Side-chain replacements in a minibinder against a DUF6973 domain-containing protein

The starting design was a 92-residue minibinder whose three helices lay against a largely helical surface of a DUF6973 domain-containing protein. All structures and outcomes below were predicted computationally, and none was tested by experiment.

Target sequence: MNLFAVLKRVDFKNILKIIGIGLSRPHFIWPTIKATKDCISISTKNYGKLHHKNGRANAFRHAFWNYLIAKRCFKWQENEEVVLAWAKKVTDWHEDSFPNKKLPEAMDLHNNEVGRFIFEQNREKSEQEVIALLKQMTLESIKIDDSSTLTEYKNQMVHIL

Starting binder sequence: MSSSSSSSSSSSSERERAVRLLLSSLRAFVEIVLDLFSDDGDEDSEAAEAYEEKLEKYHERILNGDVSEDDIRELVGLAIAYLLLEFHKFSQ

Predicted starting complex, target first:
Amino acid sequence: MNLFAVLKRVDFKNILKIIGIGLSRPHFIWPTIKATKDCISISTKNYGKLHHKNGRANAFRHAFWNYLIAKRCFKWQENEEVVLAWAKKVTDWHEDSFPNKKLPEAMDLHNNEVGRFIFEQNREKSEQEVIALLKQMTLESIKIDDSSTLTEYKNQMVHIL
Amino acid sequence: MSSSSSSSSSSSSERERAVRLLLSSLRAFVEIVLDLFSDDGDEDSEAAEAYEEKLEKYHERILNGDVSEDDIRELVGLAIAYLLLEFHKFSQ
């Protein structure tokens, strides 16, 4: 892992921004690190390398990521609105800061929102139960293209392929 | 901690404190990058384990209200460096 490669890709303004975001909720940074590590690990366990492509498995990774950030942060501060706002803020920062094409970025932002919705609706369920739910939703993911209107697929996963 | 000191602080003083924390956290972030990573940018695994243990201890202290401004500055700088590493892995 090469942090200097990250620093070359991410604008200095975005570095200052994420430090500021972290200062607003210092107690959420570590749970977010752990959620991101576990999300990558669990995505690889279930989908191999496919989750690195713009297909159905990528939709799983982004939805599960947002769910898991909110879930893990809820343990540290039991306030649904606060943890959902945090998950949105840090994952929006990630999508802004790591350049991507317009359609993949739209796909990722949409699936991030789906994950936050799943946390909201399934807060009392175990992580394993939610993984099973998200895997089913991944099978049902909707293929999109440049002509698609994402608001038609609210709370459903989407993918490009 | 409940504090009535908000009436003793001006909004200018609050902005100065916020800017000071941001710049101090950036300084901590830069120092950690230089300390954790060799001249070729590869992570030193022993140093990384030591920083991860420190990060876990500081994070618990935040929950207990046992942190100073200097501790918060160092914690955020350290944590953001590791967050960026994981976000980079996520983006790959």
């Amino acid at each position: 892992m090469n942090l200097f490669a990250v620093l070359k890709r991410v604008d200095f303004k975005n570095i200052l921004k994420i430090i500021g975001i972290g200062l607003s909720r210092p107690h959420f940074i570590w749970p977010t690190i752990k959620a991101t590590k576990d999300c990558i690990s669990i995505s690889t366990k279930n989908y191999g390398k496919l989750h690195h492509k713009n297909g159905r498995a990528n939709a799983f990774r982004h939805a599960f990521w947002n769910y898991l950030i909110a879930k893990r942060c809820f343990k540290w501060q039991e306030n649904e609105e606060v943890v959902l706002a945090w998950a949105k803020k840090v994952t929006d920062w990630h999508e802004d800061s790591f350049p991507n094409k317009k359609l993949p970025e739209a796909m990722d932002l949409h699936n991030n929102e789906v994950g936050r919705f799943i946390f909201e609706q399934n807060r009392e369920k175990s992580e394993q139960e939610v993984i099973a739910l998200l895997k089913q939703m991944t099978l049902e993911s909707i293929k999109i293209d440049d002509s698609s209107t994402l608001t038609e697929y609210k709370n459903q996963m989407v993918h490009i392929l | 901690m409940s504090s009535s000191s908000s009436s003793s602080s001006s909004s200018s003083s609050e902005r100065e404190r916020a800017v000071r924390l941001l710049l101090s956290s950036l300084r901590a972030f830069v120092e950690i990058v230089l300390d954790l990573f060799s001249d070729d940018g590869d992570e030193d695994s022993e140093a990384a384990e030591a920083y991860e243990e420190k990060l876990e201890k500081y994070h618990e202290r935040i929950l207990n209200g046992d942190v100073s401004e200097d501790d918060i500055r160092e914690l955020v700088g350290l944590a953001i460096a590791y967050l960026l590493l994981e976000f980079h892995k996520f983006s790959q």

The binder's first helix covered hydrophobic target residues between Leu3 and Leu23. Its second rested on the target's His27, Trp30 and Trp76, and its third ran from the target's Ile19 and Ile29 toward Trp65, His94 and Phe98. Each candidate was made from, and compared with, the working design, meaning the best one up to that point.

(1) Swapping in Ala79Lys + Phe90Trp was predicted to leave a far weaker binder, with no reliable pose. Binder Ala79, on the third helix, had touched target Ile29, while binder Phe90 had sat among target Thr36, Ile40, Arg61, His62, Trp65 and His94. A long, charged lysine may have suited the hydrophobic contact poorly, or tryptophan may have overfilled the pocket.

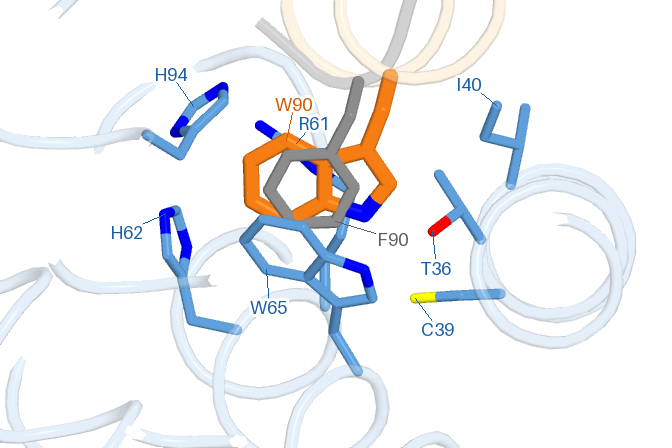
Phe90Trp beside target Thr36, Arg61, His62, Trp65 and His94, with the old side chain gray, the new one orange and target residues blue. Dashes in these pictures mark polar contacts in a single prediction; only those that persist from model to model count as bonds in the text.

(2) Gly41Tyr + Leu84Met + Glu86Asp came next and severely impaired predicted binding, again yielding no dependable pose. Binder Gly41, in a loop, had only grazed target Met1. On the binder's third helix, Leu84 had rested on target Trp93, and Glu86 on target Thr36 and Lys37. Lost loop flexibility or the shorter reach of aspartate could have contributed, but the effects could not be separated.

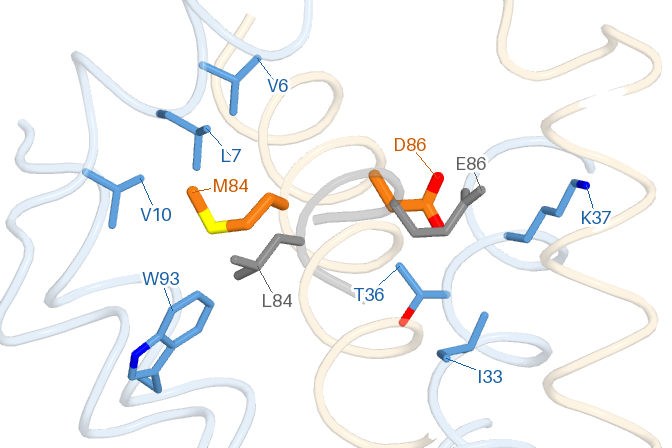
Leu84Met and Glu86Asp near target Val6, Thr36, Lys37 and Trp93.

(3) With Ser4Phe + Phe37Gln in place, the binder outperformed the working design in the prediction. Binder position 4, in the N-terminal tail, made no lasting target contact with either residue. On the first helix, Phe37 had covered target Leu3 and Phe4, whereas Gln37 met only the latter. An aromatic ring thus appeared dispensable there, although the contacts did not explain the gain. Both replacements were carried forward.

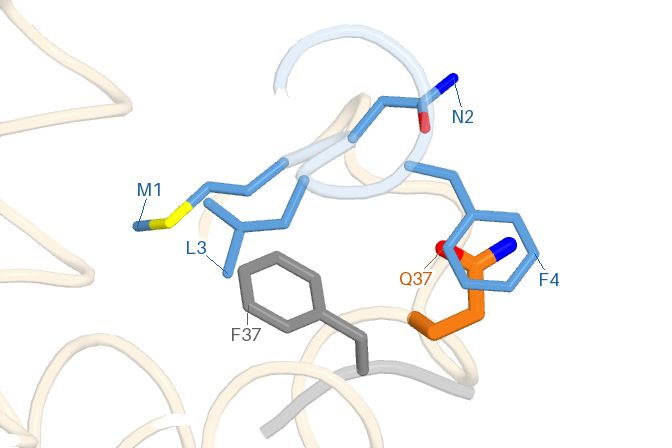
Phe37Gln beside target Met1, Asn2, Leu3 and Phe4.

(4) Introducing Glu52Pro + Ile80Ala + Ser91Lys gave a far weaker predicted binder. Binder Pro52 touched target Trp30 but gave up the glutamate's salt bridge to target Lys37, and proline may also have strained the second helix. Binder Ala80 scarcely reached target Ile18 and Ile19 and lost Ile29, all previously covered by isoleucine. Binder Lys91 traded a hydrogen bond to target Arg9 for one to the Phe98 backbone and a salt bridge to Glu95, which apparently could not offset the losses.

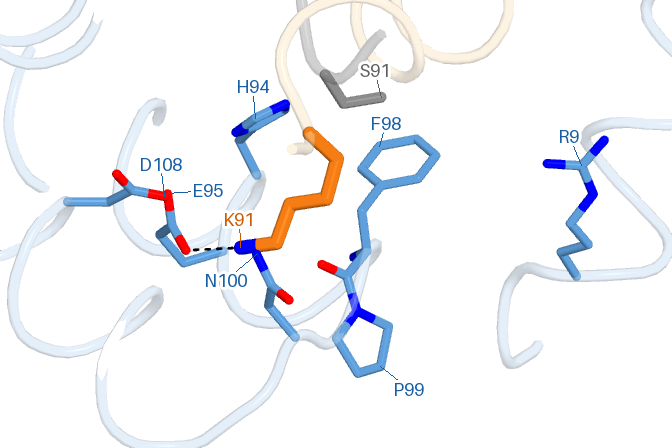
Ser91Lys near target Arg9, His94, Glu95 and Phe98.

(5) Leu63Glu + Leu83Ile + Phe90Asn greatly reduced predicted binding, and no pose could be assigned with confidence. Binder Leu63 had lain against target Trp76, and binder Leu83 against target Ile18, Thr32 and Ile33. The candidate put a charge at the first site, a less helix-friendly branched residue at the second, and a small amide in place of the ring at 90. Any of these could have disrupted hydrophobic packing.

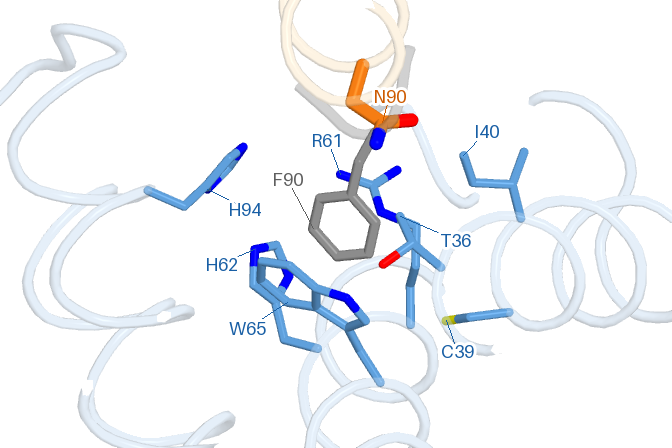
Phe90Asn, laid onto the earlier design's pose, among target Thr36, Ile40, Arg61, His62, Trp65 and His94.

(6) Carrying Phe87Ile + Gln92Asp, the binder fell far below the working design in predicted binding. Binder Ile87 still met target Trp65, His94 and Phe98, but lost the phenylalanine's contacts with Thr32, Thr36 and Trp93 and its backbone hydrogen bond to His94. The binder's terminal residue 92 was peripheral in both forms. The likelier cause was therefore that isoleucine could not fill this aromatic site as a flat ring had.

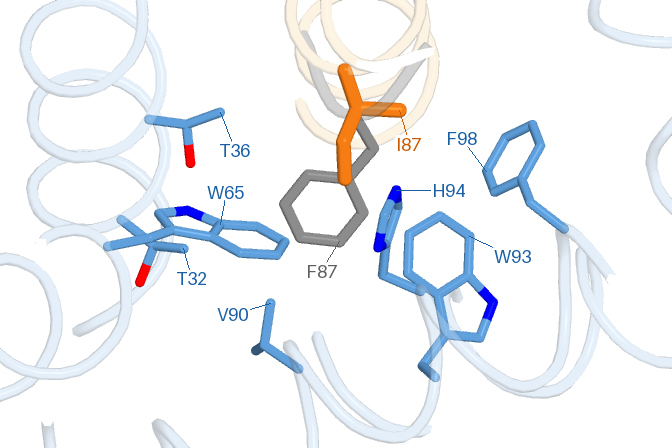
Phe87Ile among target Thr32, Thr36, Trp65, Trp93, His94 and Phe98.

(7) Swapping in Leu85Tyr + Gln92His was expected to leave a much weaker binder. Binder Leu85 had packed against target Met1 and Leu3, but tyrosine retained only Met1, and binder His92 made no persistent contact. Binder Val76, Ala79 and Ile80 all lost target Ile29, despite new contacts along the first helix. The larger ring may have kept the third helix from seating fully.

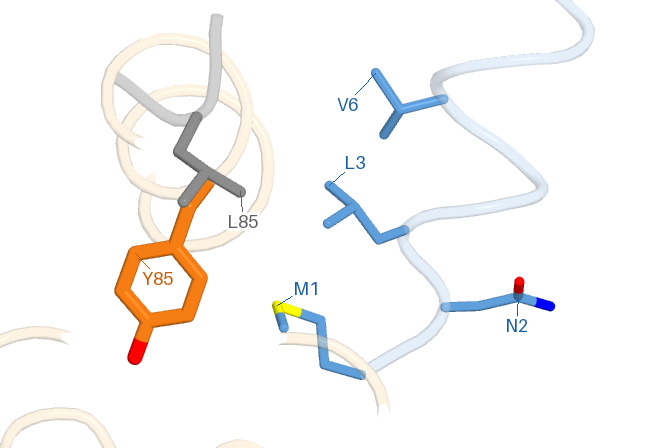
Leu85Tyr beside target Met1, Asn2, Leu3 and Val6.

(8) Leu22Ile + Leu75Tyr was examined next and improved predicted binding. Binder Ile22 kept target Leu16 but lost Ile19, and binder Tyr75 brushed target Pro26, Ile29 and Trp30, where leucine had made no regular contact. Elsewhere, binder Asp44 gained a hydrogen bond to the backbone of target Met1, binder Tyr51 packed against that methionine, and binder Glu52 reached target Trp30. The benefit may have come from this small resettling of the interface. Both replacements were retained.

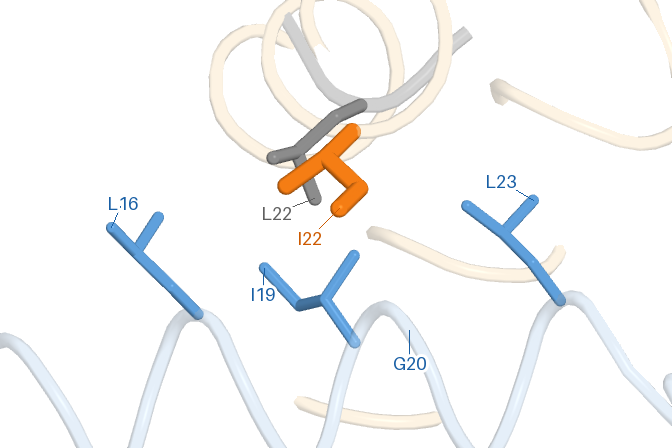
Leu22Ile beside target Leu16, Ile19, Gly20 and Leu23.

(9) With Glu43Gln + His59Glu + Phe87Tyr in place, the modelled binder badly underperformed the working design and had no trustworthy pose. Binder Glu43, in a loop, had made no sustained contact. Binder His59 had rested on target His27, Trp30 and Pro31, a surface probably less suited to a carboxylate than to a ring. Tyrosine at 87 also added a hydroxyl at a largely aromatic site, so the cause remained ambiguous.

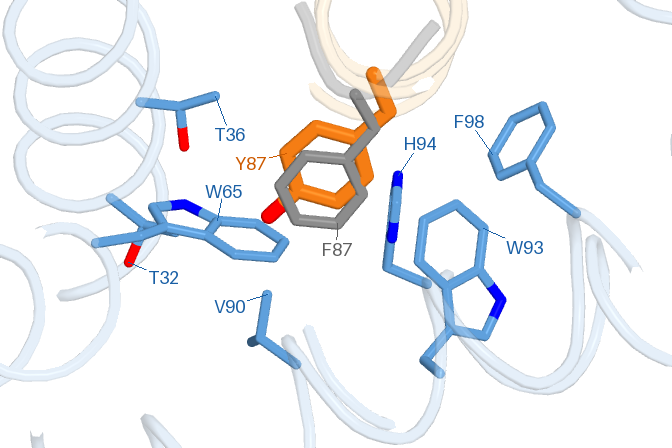
Phe87Tyr among target Thr36, Trp65, Val90, Trp93, His94 and Phe98.

(10) Introducing Phe87Tyr + His88Gln left a far weaker predicted binder. Binder Tyr87 kept the phenylalanine's contacts and added target Val90. Binder His88 had packed against target Ala5, Val6, Arg9 and Phe98 and hydrogen-bonded to Arg9, whereas glutamine kept only Val6. Both the reduced packing at 88 and the cost of burying a hydroxyl at 87 were plausible explanations.

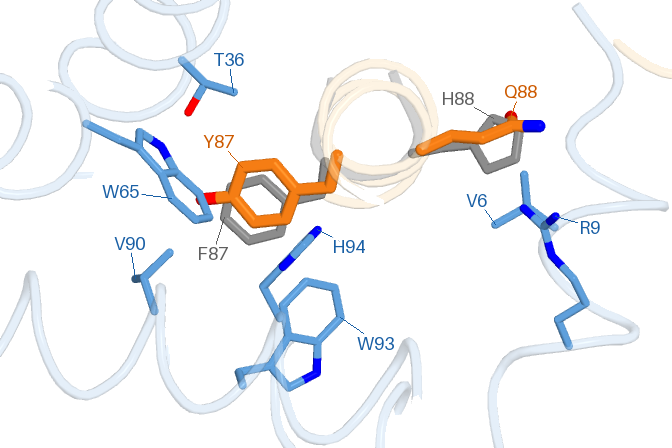
Phe87Tyr and His88Gln near target Val6, Arg9, Trp65, Val90, Trp93 and His94.

(11) Val76Ile + Ile80Leu + Phe90Tyr impaired predicted binding. Binder Tyr90 preserved the pocket contacts and added a hydrogen bond to target His62. However, binder Ile76 lost target Pro26 and Ile29, and binder Leu80 also lost Ile29. These conservative changes may have spoiled a close fit in the middle of the third helix, although the tyrosine could not be cleared of a role.

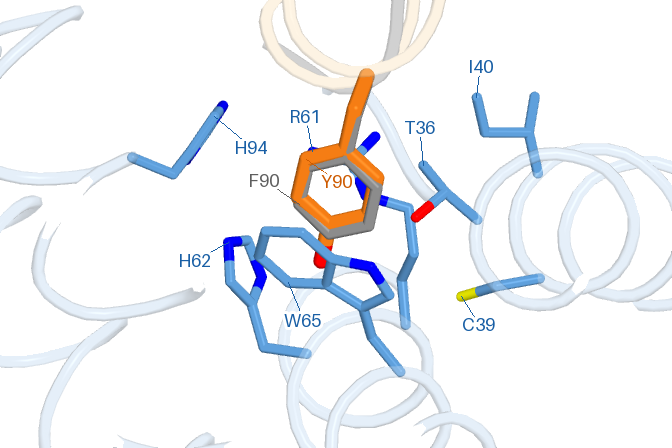
Phe90Tyr among target Thr36, Ile40, Arg61, His62, Trp65 and His94.

(12) With Phe87Tyr + Phe90Gln, the binder was predicted to fall far short of the working design, and no reliable pose emerged. The two binder phenylalanines, a helical turn apart, had shared target Thr36, Trp65 and His94. Making both more polar, and removing one ring, probably undermined this joint anchor.

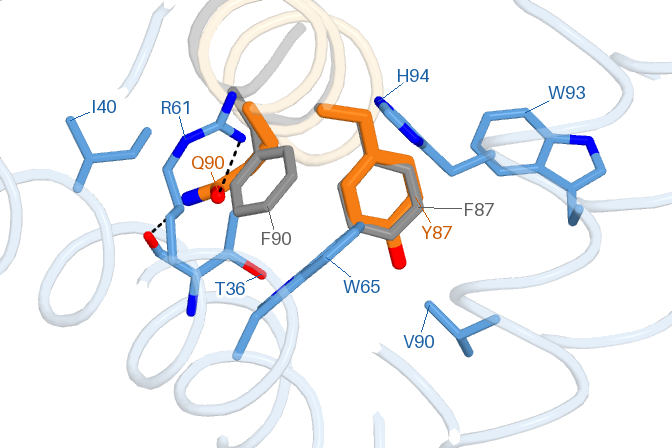
Phe87Tyr and Phe90Gln near target Thr36, Ile40, Arg61, Trp65, Trp93 and His94.

(13) Swapping in Leu83Pro + Phe90Gln produced a much weaker binder in the prediction, without a credible pose. Binder Leu83 had packed against target Thr32 and Ile33. Proline lacks the backbone NH needed for helical hydrogen bonding and may have distorted the third helix, while glutamine again removed the ring from the pocket beside target Trp65.

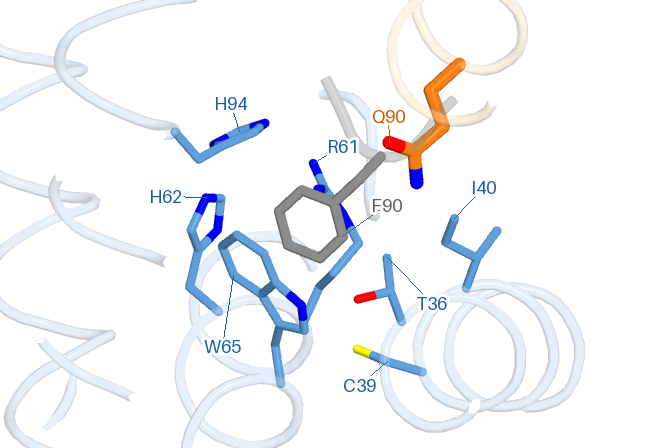
Phe90Gln, laid onto the earlier design's pose, among target Thr36, Ile40, Arg61, His62, Trp65 and His94.

(14) His59Ala + Leu85Ile was tried next and lowered predicted binding. Binder Ala59 touched target Trp30 and Trp76 but lost the histidine's contacts with His27 and Pro31. Binder Ile85 kept target Met1 and Leu3. Binder Asp44 and Tyr51 also lost target Met1, and binder Glu52 lost its salt bridge to target Lys34, suggesting a looser second helix.

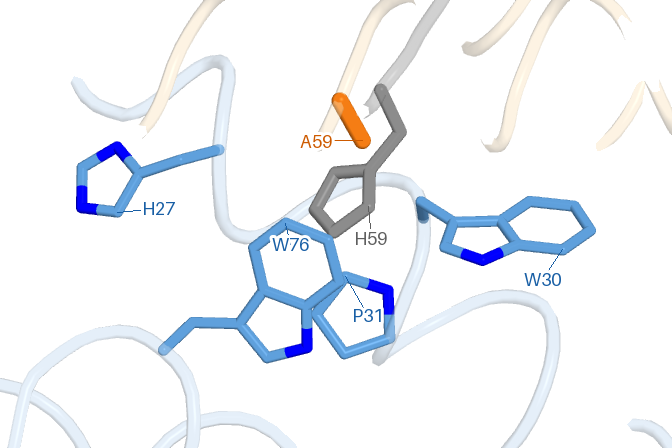
His59Ala beside target His27, Trp30, Pro31 and Trp76.

(15) With Ala18Tyr + Leu26Tyr + Arg73Ala in place, the binder surpassed the working design in predicted binding. On the first helix, binder Tyr26 kept the leucine's contacts with target Phe12, Leu16 and Ile19 and added Ile15. Binder Tyr18 only grazed target Gly20, and binder residue 73 only grazed target Leu23 in either form. Binder Ile22 also reached target Leu23, and binder Val76 target Ile19. Fuller coverage of this hydrophobic face was a plausible, though unisolated, cause. All three replacements were carried forward.

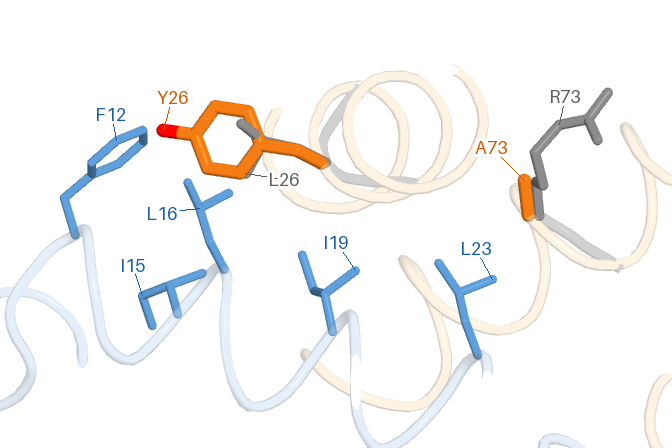
Leu26Tyr and Arg73Ala near target Phe12, Ile15, Leu16, Ile19 and Leu23.

(16) Introducing Ile62Val + His88Leu left the binder about equally good in the prediction, and the working design stood. Binder position 62 was marginal with either residue. Binder Leu88 packed against target Ala5, Val6, Arg9 and Phe98, while the hydrogen bonds to Arg9 from binder positions 88 and 91 disappeared. Set beside the glutamine of candidate 10, this suggested that packing at 88 mattered more than hydrogen bonding.

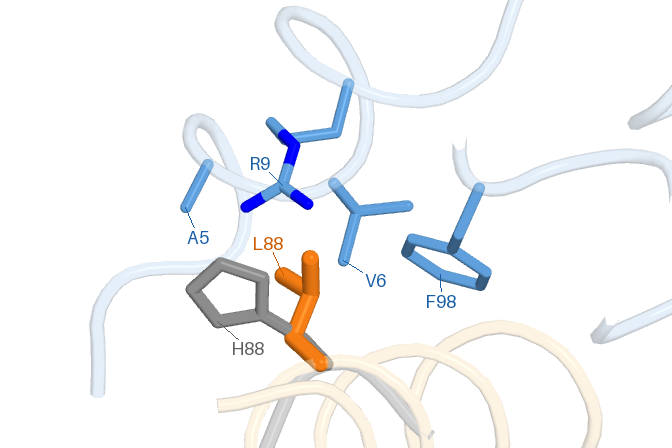
His88Leu beside target Ala5, Val6, Arg9 and Phe98.

(17) Ser5Gly + Leu83Pro sharply impaired predicted binding. Binder position 5, in the tail, had no stable target contact before or after. Binder Pro83 lost target Thr32 and Ile33, and the whole pose shifted, with binder Leu36 and Tyr51 leaving target Met1. Distortion of the third helix by proline was the most likely explanation.

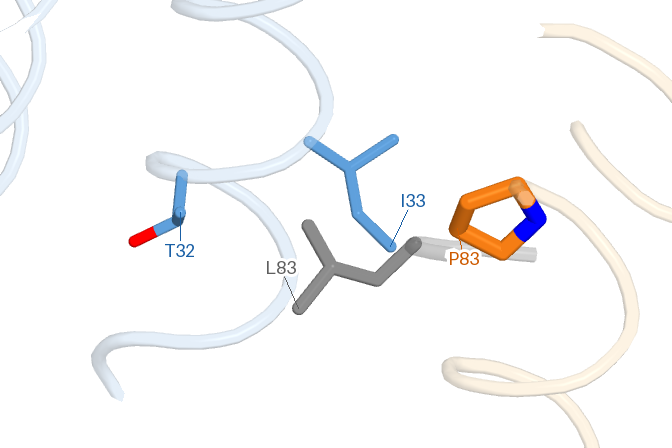
Leu83Pro beside target Thr32 and Ile33.

The best design overall was candidate 15, which combined Ser4Phe + Ala18Tyr + Leu22Ile + Leu26Tyr + Phe37Gln + Arg73Ala + Leu75Tyr. It was predicted to bind far better than the starting design, with a confidently modelled interface.

Final binder sequence: MSSFSSSSSSSSSERERYVRLILSSYRAFVEIVLDLQSDDGDEDSEAAEAYEEKLEKYHERILNGDVSEDDIAEYVGLAIAYLLLEFHKFSQ

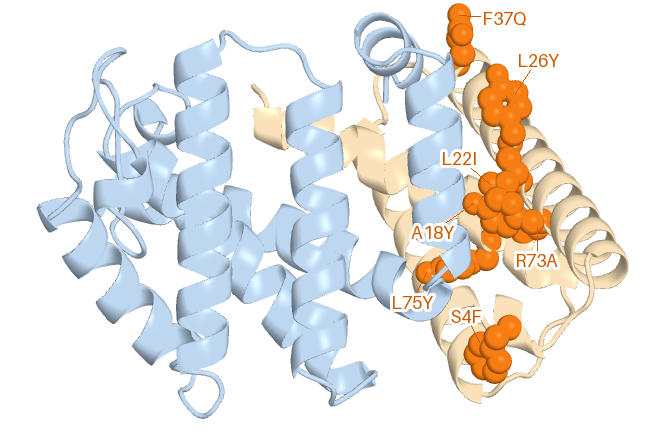
The final complex, with the target pale blue, the binder pale orange and side chains that differ from the start shown as orange spheres.

The predictions favored an intact third helix carrying Phe87 and Phe90 into the site formed by target Thr36, Trp65, His94 and their neighbors. Every candidate that altered either ring fared worse, though always alongside other replacements. Along the same helix, they favored closely fitting aliphatic residues: binder Val76, Ala79 and Ile80 around target Ile29, Leu83 against target Thr32 and Ile33, and Leu85 against target Met1 and Leu3. Binder position 88 accepted histidine or leucine over target Val6, Arg9 and Phe98.

On the first helix, the predictions favored broad hydrophobic coverage of the target's Phe12 to Leu23 face, including binder Tyr26. On the second, they favored binder His59 against target His27 and Trp30, Glu52 paired with target Lys34 and Lys37, and Asp44 and Tyr51 at target Met1. They disfavored candidates with proline inside a helix, charged or small polar residues at hydrophobic contacts, or alanine in place of a well-packed side chain. Gains came from candidates that changed the first helix and the margins of the interface while leaving the third helix's main contacts in place.